A lysine in a short loop between two helices marks this site on the target, an XRE family transcriptional regulator from Bacillaceae (the sequence may cover only one domain). Nearby lie a small nonpolar helix face, a tyrosine and several arginines. The binder was a 118-residue nanobody, numbered sequentially along its chain. Every structure here was predicted, and every binding outcome was calculated from those models rather than measured.

Target: MIRNRLAIVMAEKGIKSVSELQRIIDDKGLSISRRTLDKFYNNKNNNVSYDTLETLCHALDIELHELLALGK

Starting nanobody: EVQLQESGGGLVQAGGSLRLSCAASGSIAGVNRMGWYRQAPGKQREVVAVIVGDKMTAYVDSVKGRFTISRDNAKNTVYLQMNSLKPEDTAVYYCNVVWGDDDDDEEWGKGTLVTVSS

Predicted structure:
């Protein structure tokens, strides 16, 4: 099962809200729609584009395995 | 303004269990994220567990499989069940609530001390 780690990564980095994360993304010159960001944050099962995963990893300065983990 | 009060801390032997409670003075039904953090002496406060919405939980690796976060909206309470406790878990534990979508809408409890003796 793939575990979505966005909320714990945000908590580790002191990012309190989706609005704060959106500002970080925007400030770095990256782009993701708020609707897409909300769906990912709330773990609403949709297809996830490689672009979305790349944007989140760059914005948070993390590797993909820190964002999505395979396991129990 | 909602206030948070932790309880359930105390002294416990290694391998033991404790259940922390965080009672909110108002409704938590619309709360976006709740979490438990801990701060050991001389260290920075660190996240332990978060819950998003009613069911999406995540844990730091050091507690995964031993700790369980949960919420009871009817009682306006967040819990942390801590099993297989280790001396390294000794810290003041804080409850945190983030309301809605706004950075300024968070609340912290006053903390409850957990001491795990070897």
């Amino acid at each position: 099962m793939i575990r979505n780690r966005l909320a714990i990564v945000m908590a580790e980095k002191g990012i309190k809200s989706v609005s704060e994360l959106q500002r970080i993304i925007d400030d770095k010159g990256l782009s993701i729609s708020r609707r897409t960001l909300d769906k990912f944050y709330n773990n609403k099962n949709n297809n996830v584009s490689y672009d979305t995963l790349e944007t989140l990893c760059h914005a948070l300065d993390i590797e993909l395995h820190e964002l999505l983990a395979l396991g129990k | 303004e909602v206030q948070l009060q932790e309880s359930g801390g105390g002294l416990v032997q290694a391998g033991g269990s404790l259940r922390l409670s965080c009672a909110a003075s108002g409704s938590i039904a619309g709360v976006n994220r709740m979490g438990w953090y801990r701060q050991a002496p001389g260290k920075q406060r660190e996240v332990v567990a978060v819950i998003v919405g009613d069911k999406m939980t995540a844990y730091v690796d050091s507690v995964k499989g031993r700790f369980t976060i949960s919420r009871d909206n009817a009682k306006n309470t967040v819990y942390l069940q801590m099993n297989s406790l280790k001396p390294e878990d000794t810290a003041v534990y804080y409850c945190n609530v983030v309301w809605g979508d706004d950075d300024d809408d968070e609340e912290w409890g006053k903390g409850t001390l957990v001491t795990v003796s070897s």

At the start, the binder's V47, V50, A58 and V60 gathered around the target's I8, while its CDR1 met the target's A11, I15, K16 and Y41. Its acidic CDR3 reached the target's K16, S17, S19, R23 and R34. All mutations were made in the binder, and each mutant was compared with the baseline, the best design up to that point.

D103F left computed binding about level. This CDR3 aspartate had hydrogen-bonded to the target's S17 and formed a salt bridge with R23, but it also sat near the like-charged E20. Phenylalanine only grazed S17, and the binder's R33 and D101 lost contacts with the target's K16 and S17, respectively. Relief from repulsion may have offset the losses.

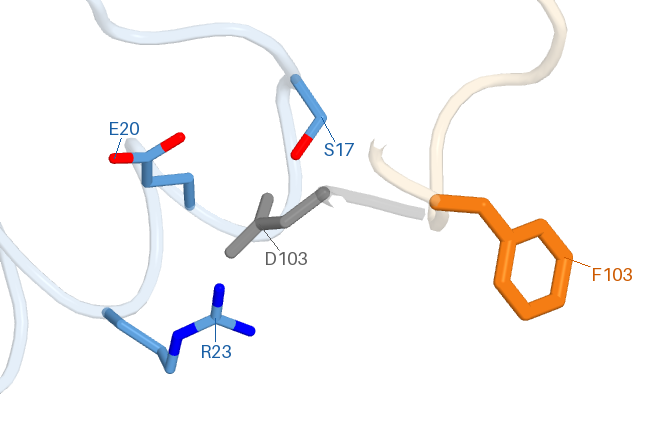
D103F beside target S17, E20 and R23, with the old side chain in gray, the new one in orange and target residues in blue. Only one of the repeated predictions is pictured each time, with dashes for its possible hydrogen bonds; the description keeps to bonds found in a majority of the models.

A58M made no appreciable difference to predicted binding. In CDR2, alanine had rested against the target's I8, and the longer methionine also reached N4, R5 and A7. The binder's R33 and D101 again gave up contacts with the target's K16 and S17, so the wider coverage may have been paid for elsewhere.

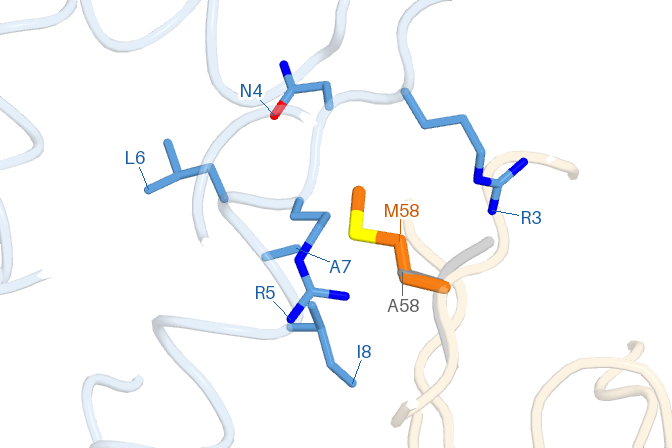
A58M with the target stretch from R3 to I8.

W99Y was predicted to be neutral. Neither aromatic side chain made a lasting contact with the target from this CDR3 position, which fit the lack of effect.

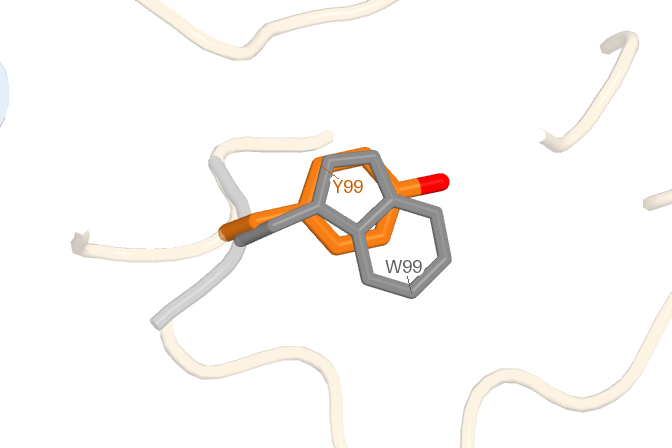
W99Y, with no target residue near enough to be drawn.

R33K gave a predicted loss. The CDR1 arginine had lain against the target's A11 and K16 and hydrogen-bonded to the backbone of I15. The lysine mutant could not be placed reliably on the target, so its contacts were unknown. Lysine keeps the charge but lacks arginine's broad, flat guanidinium group, suggesting that charge alone was not enough here.

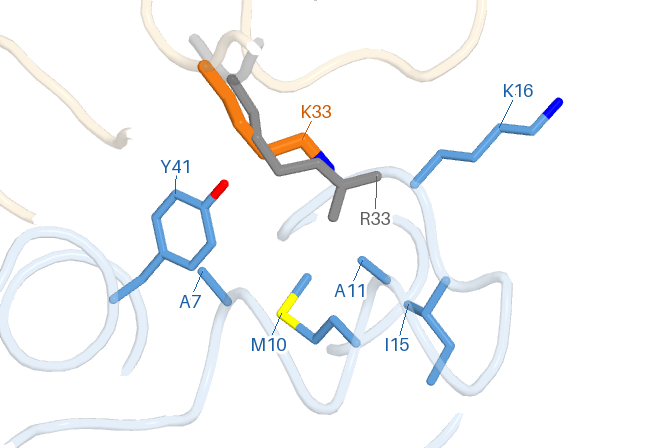
R33K near target A11, I15, K16 and Y41.

With R33Y and D103E together, computed binding held steady. Tyrosine kept the packing against the target's K16 but lost the A11 contact and the bond to I15. Glutamate at 103 lost the bonds to the target's S17 and R23 while staying near E20. The binder's N96 gained a hydrogen bond to the target's K16, and its E106 stopped packing there. The ring may have partly replaced arginine's flat surface, though the contacts did not fully explain why so many losses were tolerated.

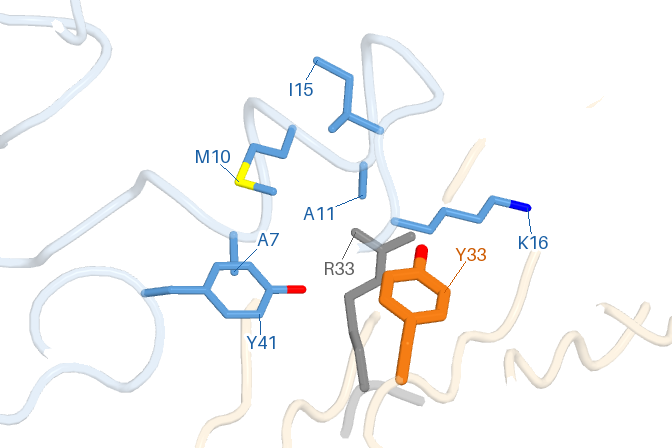
R33Y near target A11, I15, K16 and Y41.

R33S with V98A was predicted to diminish binding. Both side chains shrank: the arginine had reached the target's A11, I15 and K16, whereas the CDR3 valine had only brushed K16. No dependable binding pose emerged. Serine was probably too short to replace arginine, but the two effects could not be separated.

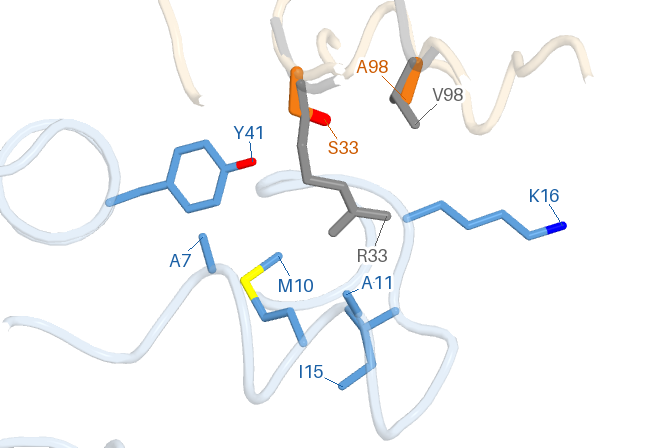
R33S and V98A near target A11, I15, K16 and Y41.

Y59F and D101S produced neither a predicted gain nor a loss. Either ring at CDR2 position 59 only skimmed the target's R5 and I8. In CDR3, D101 had bonded through its backbone to the target's S17 and S19 and formed a salt bridge with R34. Serine instead hydrogen-bonded to V18, S19 and R34 and packed against V18. The binder's D102 took over the salt bridge to the target's R34, while its D104 engaged S17 and R23, so neighboring acids seemed able to compensate.

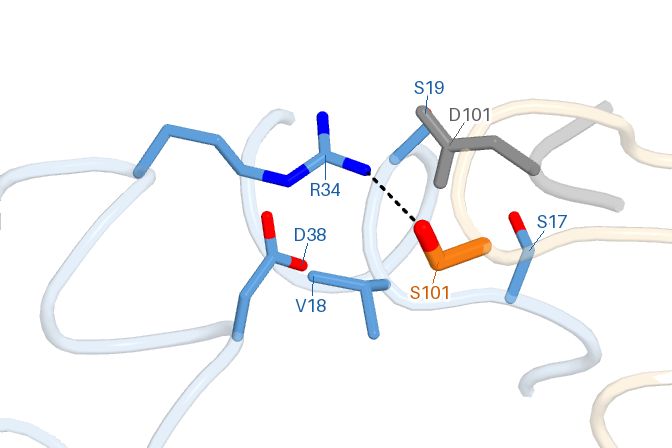
D101S with target S17, V18, S19 and R34.

Computed binding went up with M56F and Y59E. The CDR2 methionine had touched the target's N43, and phenylalanine extended that packing to N4. Glutamate at 59 made only glancing contact with the target's I8, though it brought negative charge toward the region of R3 and R5. Either the added packing or the charge could have helped. Both mutations were carried into the new baseline.

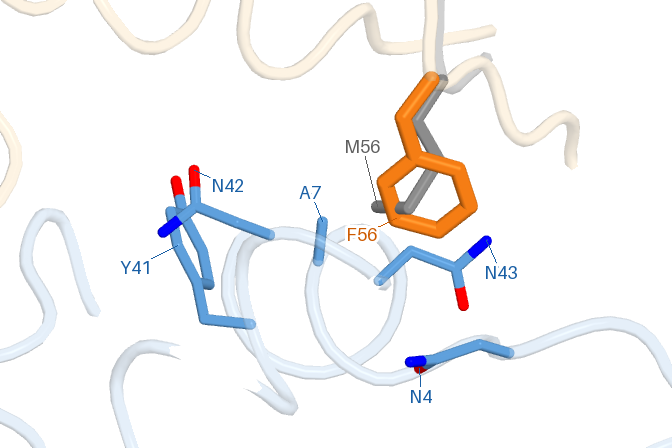
M56F near target N4, Y41, N42 and N43.

Combining N32S with R33K led to a predicted loss. In this baseline, the binder's N32 hydrogen-bonded to the target's Y41, while its R33 bonded to the I15 backbone and packed against K16. Serine and lysine kept neither hydrogen bond and made only faint contacts. The result agreed with R33K alone, leaving the share of N32S uncertain.

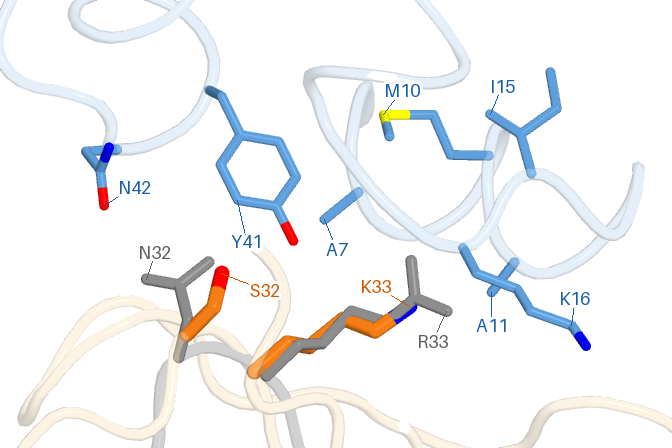
N32S and R33K near target A11, I15, K16 and Y41.

R33M with D104G left predicted binding essentially unchanged. Methionine lost the bond to the target's I15 and lay loosely by A7, A11 and Y41. CDR3 position 104 had no persistent contact as either aspartate or glycine, and the binder's framework K64 gained a hydrogen bond to the backbone of the target's K72. An uncharged chain may have suited the partly nonpolar surroundings better than lysine did, or the other changes may have masked a cost.

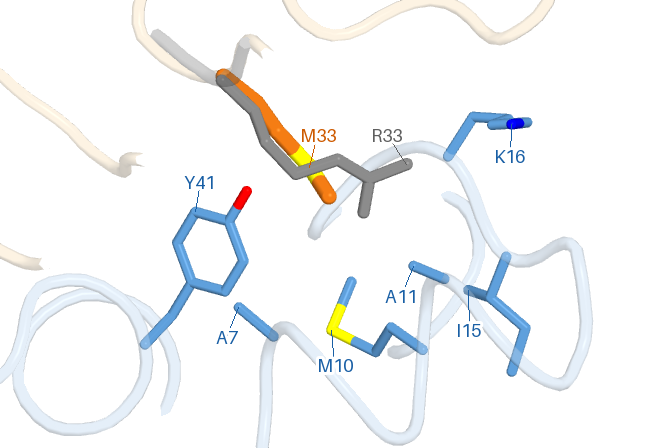
R33M near target A7, A11, I15, K16 and Y41.

For R33K with V98I, computed binding went down. Isoleucine packed against the target's K16, as valine did in this baseline. Lysine again failed to keep the bond to the I15 backbone and only brushed the surrounding target residues. It was the likelier cause, given its earlier effect alone.

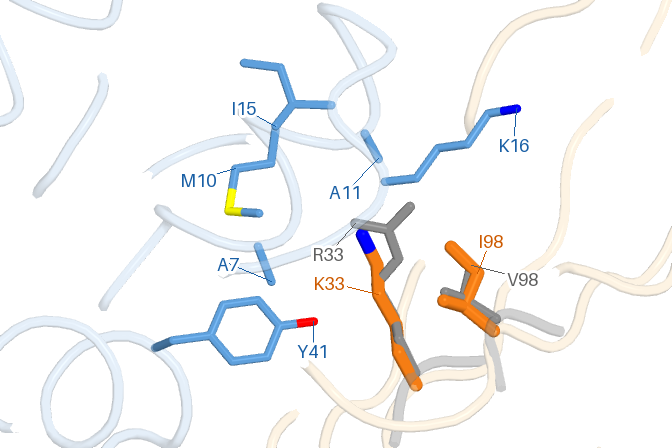
R33K and V98I near target A11, I15, K16 and Y41.

D101E and D104P brought a large predicted gain. In the baseline, D101 had only loose contact with the target's S17 to S19 and R34. Glutamate, one carbon longer, formed a salt bridge with R34 and hydrogen-bonded to the side chain and backbone of S19, while its own backbone bonded to S17. Proline turned the unengaged position 104 into a packing contact with the target's K16, S17 and E20. The binder's D61 also paired with the target's R3, and its D102 backbone bonded to R23. Longer reach and a stiffer loop were both plausible reasons, and the two mutations entered the baseline together.

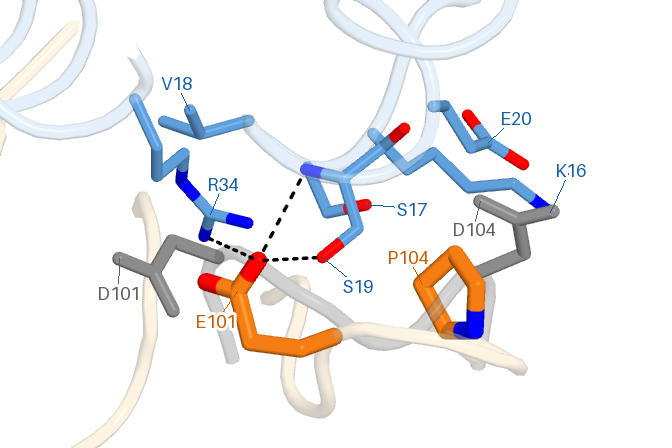
D101E and D104P with target K16, S17, S19, E20 and R34, the old binder overlaid on the new pose.

F56L was predicted to boost binding. Phenylalanine had packed against the target's N4 and N43, whereas leucine settled against N42 and N43. The binder's T57 now hydrogen-bonded to the target's R3 through backbone and side chain, and its E59 replaced D61 as that arginine's salt-bridge partner. The binder's K64 no longer crowded R3 with like charge, although its V52 lost contact with the target's N42. The smaller side chain apparently let CDR2 seat more favorably, and L56 joined the baseline.

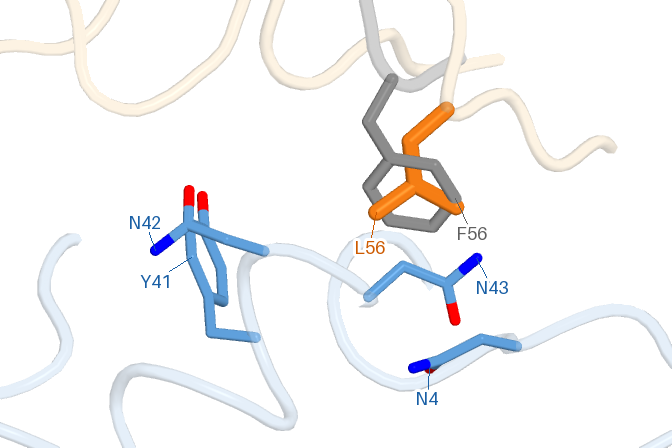
F56L near target N4, Y41, N42 and N43.

With N32S and P104S, computed binding fell sharply. Asparagine had bonded to the backbone of the target's K16 and, through its own backbone, to Y41; serine bonded only to Y41. Serine at 104 gave up proline's packing on the target's K16, S17 and E20, keeping just a trace of contact with K16. The binder's E101 also lost its hydrogen bonds to the target's S17 and S19. This suggested that proline had held the loop in shape, although N32S may have contributed.

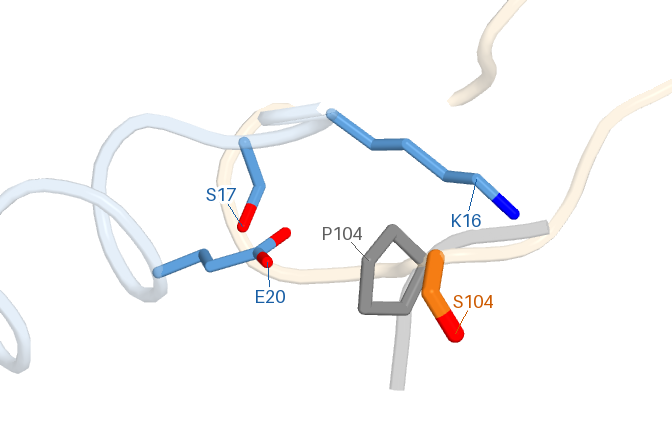
P104S beside target K16, S17 and E20.

V50T with G100T caused a large predicted loss. The CDR2 valine had packed against the target's A7 and I8, and the CDR3 glycine had lightly touched S17. The mutant had no trustworthy pose to inspect. Threonine at 50 would put a hydroxyl against a nonpolar patch, while at 100 it would add bulk and restrict the backbone. Either could have been responsible.

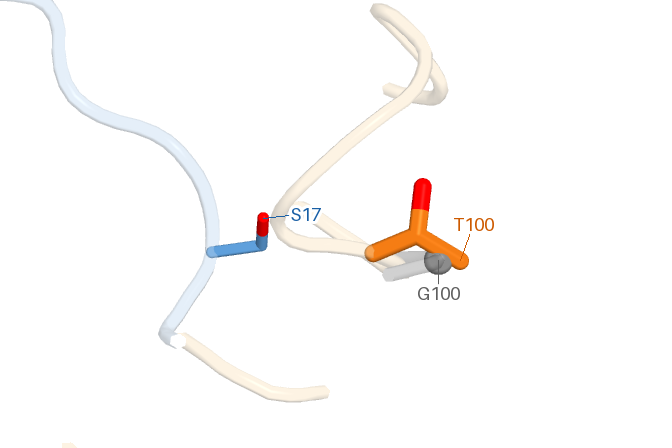
G100T near target S17, with the mutant overlaid on the earlier design's pose.

D102L had little effect on computed binding. The CDR3 aspartate had hydrogen-bonded to the target's S19, while leucine only grazed S19 and R23. That bond seemed dispensable, perhaps because the binder's E101 already engaged the same serine.

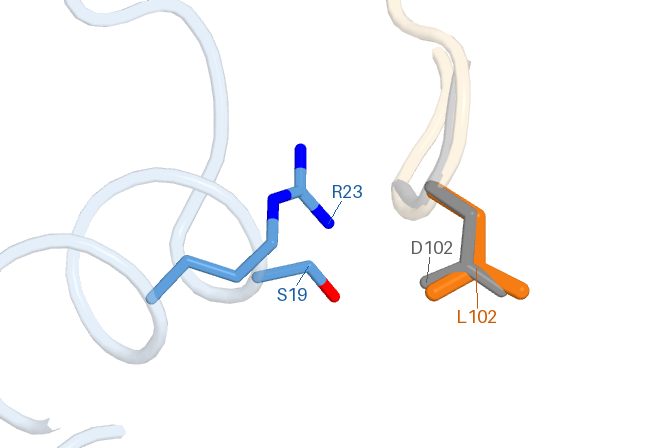
D102L beside target S19 and R23.

E59Y together with E101D was predicted to diminish binding greatly. Aspartate at 101 retained the bonds to the target's S17, S19 and R34. Tyrosine at 59, however, lost glutamate's salt bridge to the target's R3 and its backbone bond to R5. The binder's T57 let go of R3, its K64 moved back beside that positive charge, and its N32 lost the bond to the target's Y41. A new salt bridge from the binder's D61 to the target's R5 did not make up the difference. The contacts pointed toward E59Y, though neither reversion was tested alone.

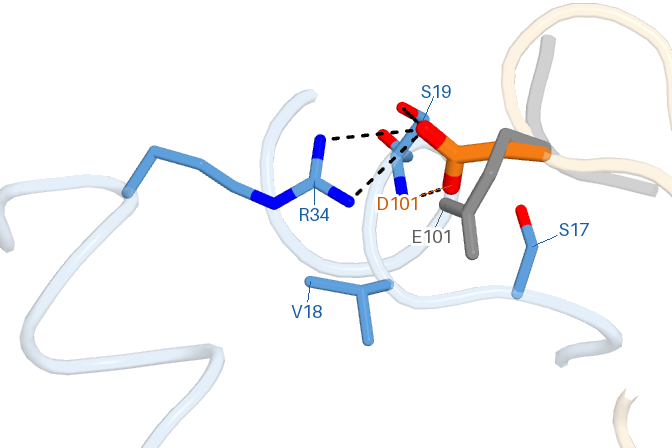
E101D with target S17, V18, S19 and R34.

The best design overall carried M56L, Y59E, D101E and D104P. Its computed binding was far better than that of the start, and its interface was modelled with confidence.

Final nanobody: EVQLQESGGGLVQAGGSLRLSCAASGSIAGVNRMGWYRQAPGKQREVVAVIVGDKLTAEVDSVKGRFTISRDNAKNTVYLQMNSLKPEDTAVYYCNVVWGEDDPDEEWGKGTLVTVSS

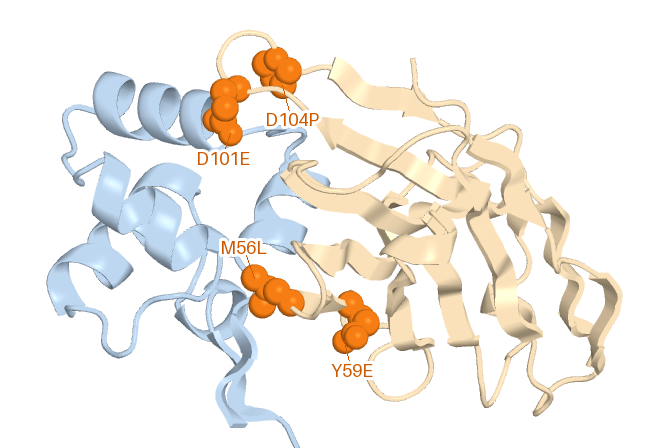
The final complex, with the target in pale blue, the binder in pale orange and side chains that differ from the start as orange spheres.

For this target, the predictions favored a nonpolar core flanked by acids. The binder's V47, V50, A58 and V60 covered the helix face around the target's I8. On one side, leucine at 56 suited the target's N42 and N43 better than phenylalanine, with T57 and an acid at 59 engaging the target's R3. On the other, glutamate at 101 joined the target's S17, S19 and R34, and proline at 104 lay against K16, S17 and E20, with the binder's V98 and E106 also meeting K16. In CDR1, asparagine at 32 and arginine at 33 bonded to the target's backbone at K16 and I15, although tyrosine and methionine at 33 were tolerated in double mutants.

The clearest substitution to avoid was lysine at 33. On evidence from paired mutations only, the predictions also disfavored serine at 32, 33 or 104, threonine at 50 or 100, and a return to tyrosine at 59 with aspartate at 101. Binder positions 99, 102 and 103 accepted the substitutions tried with little predicted change.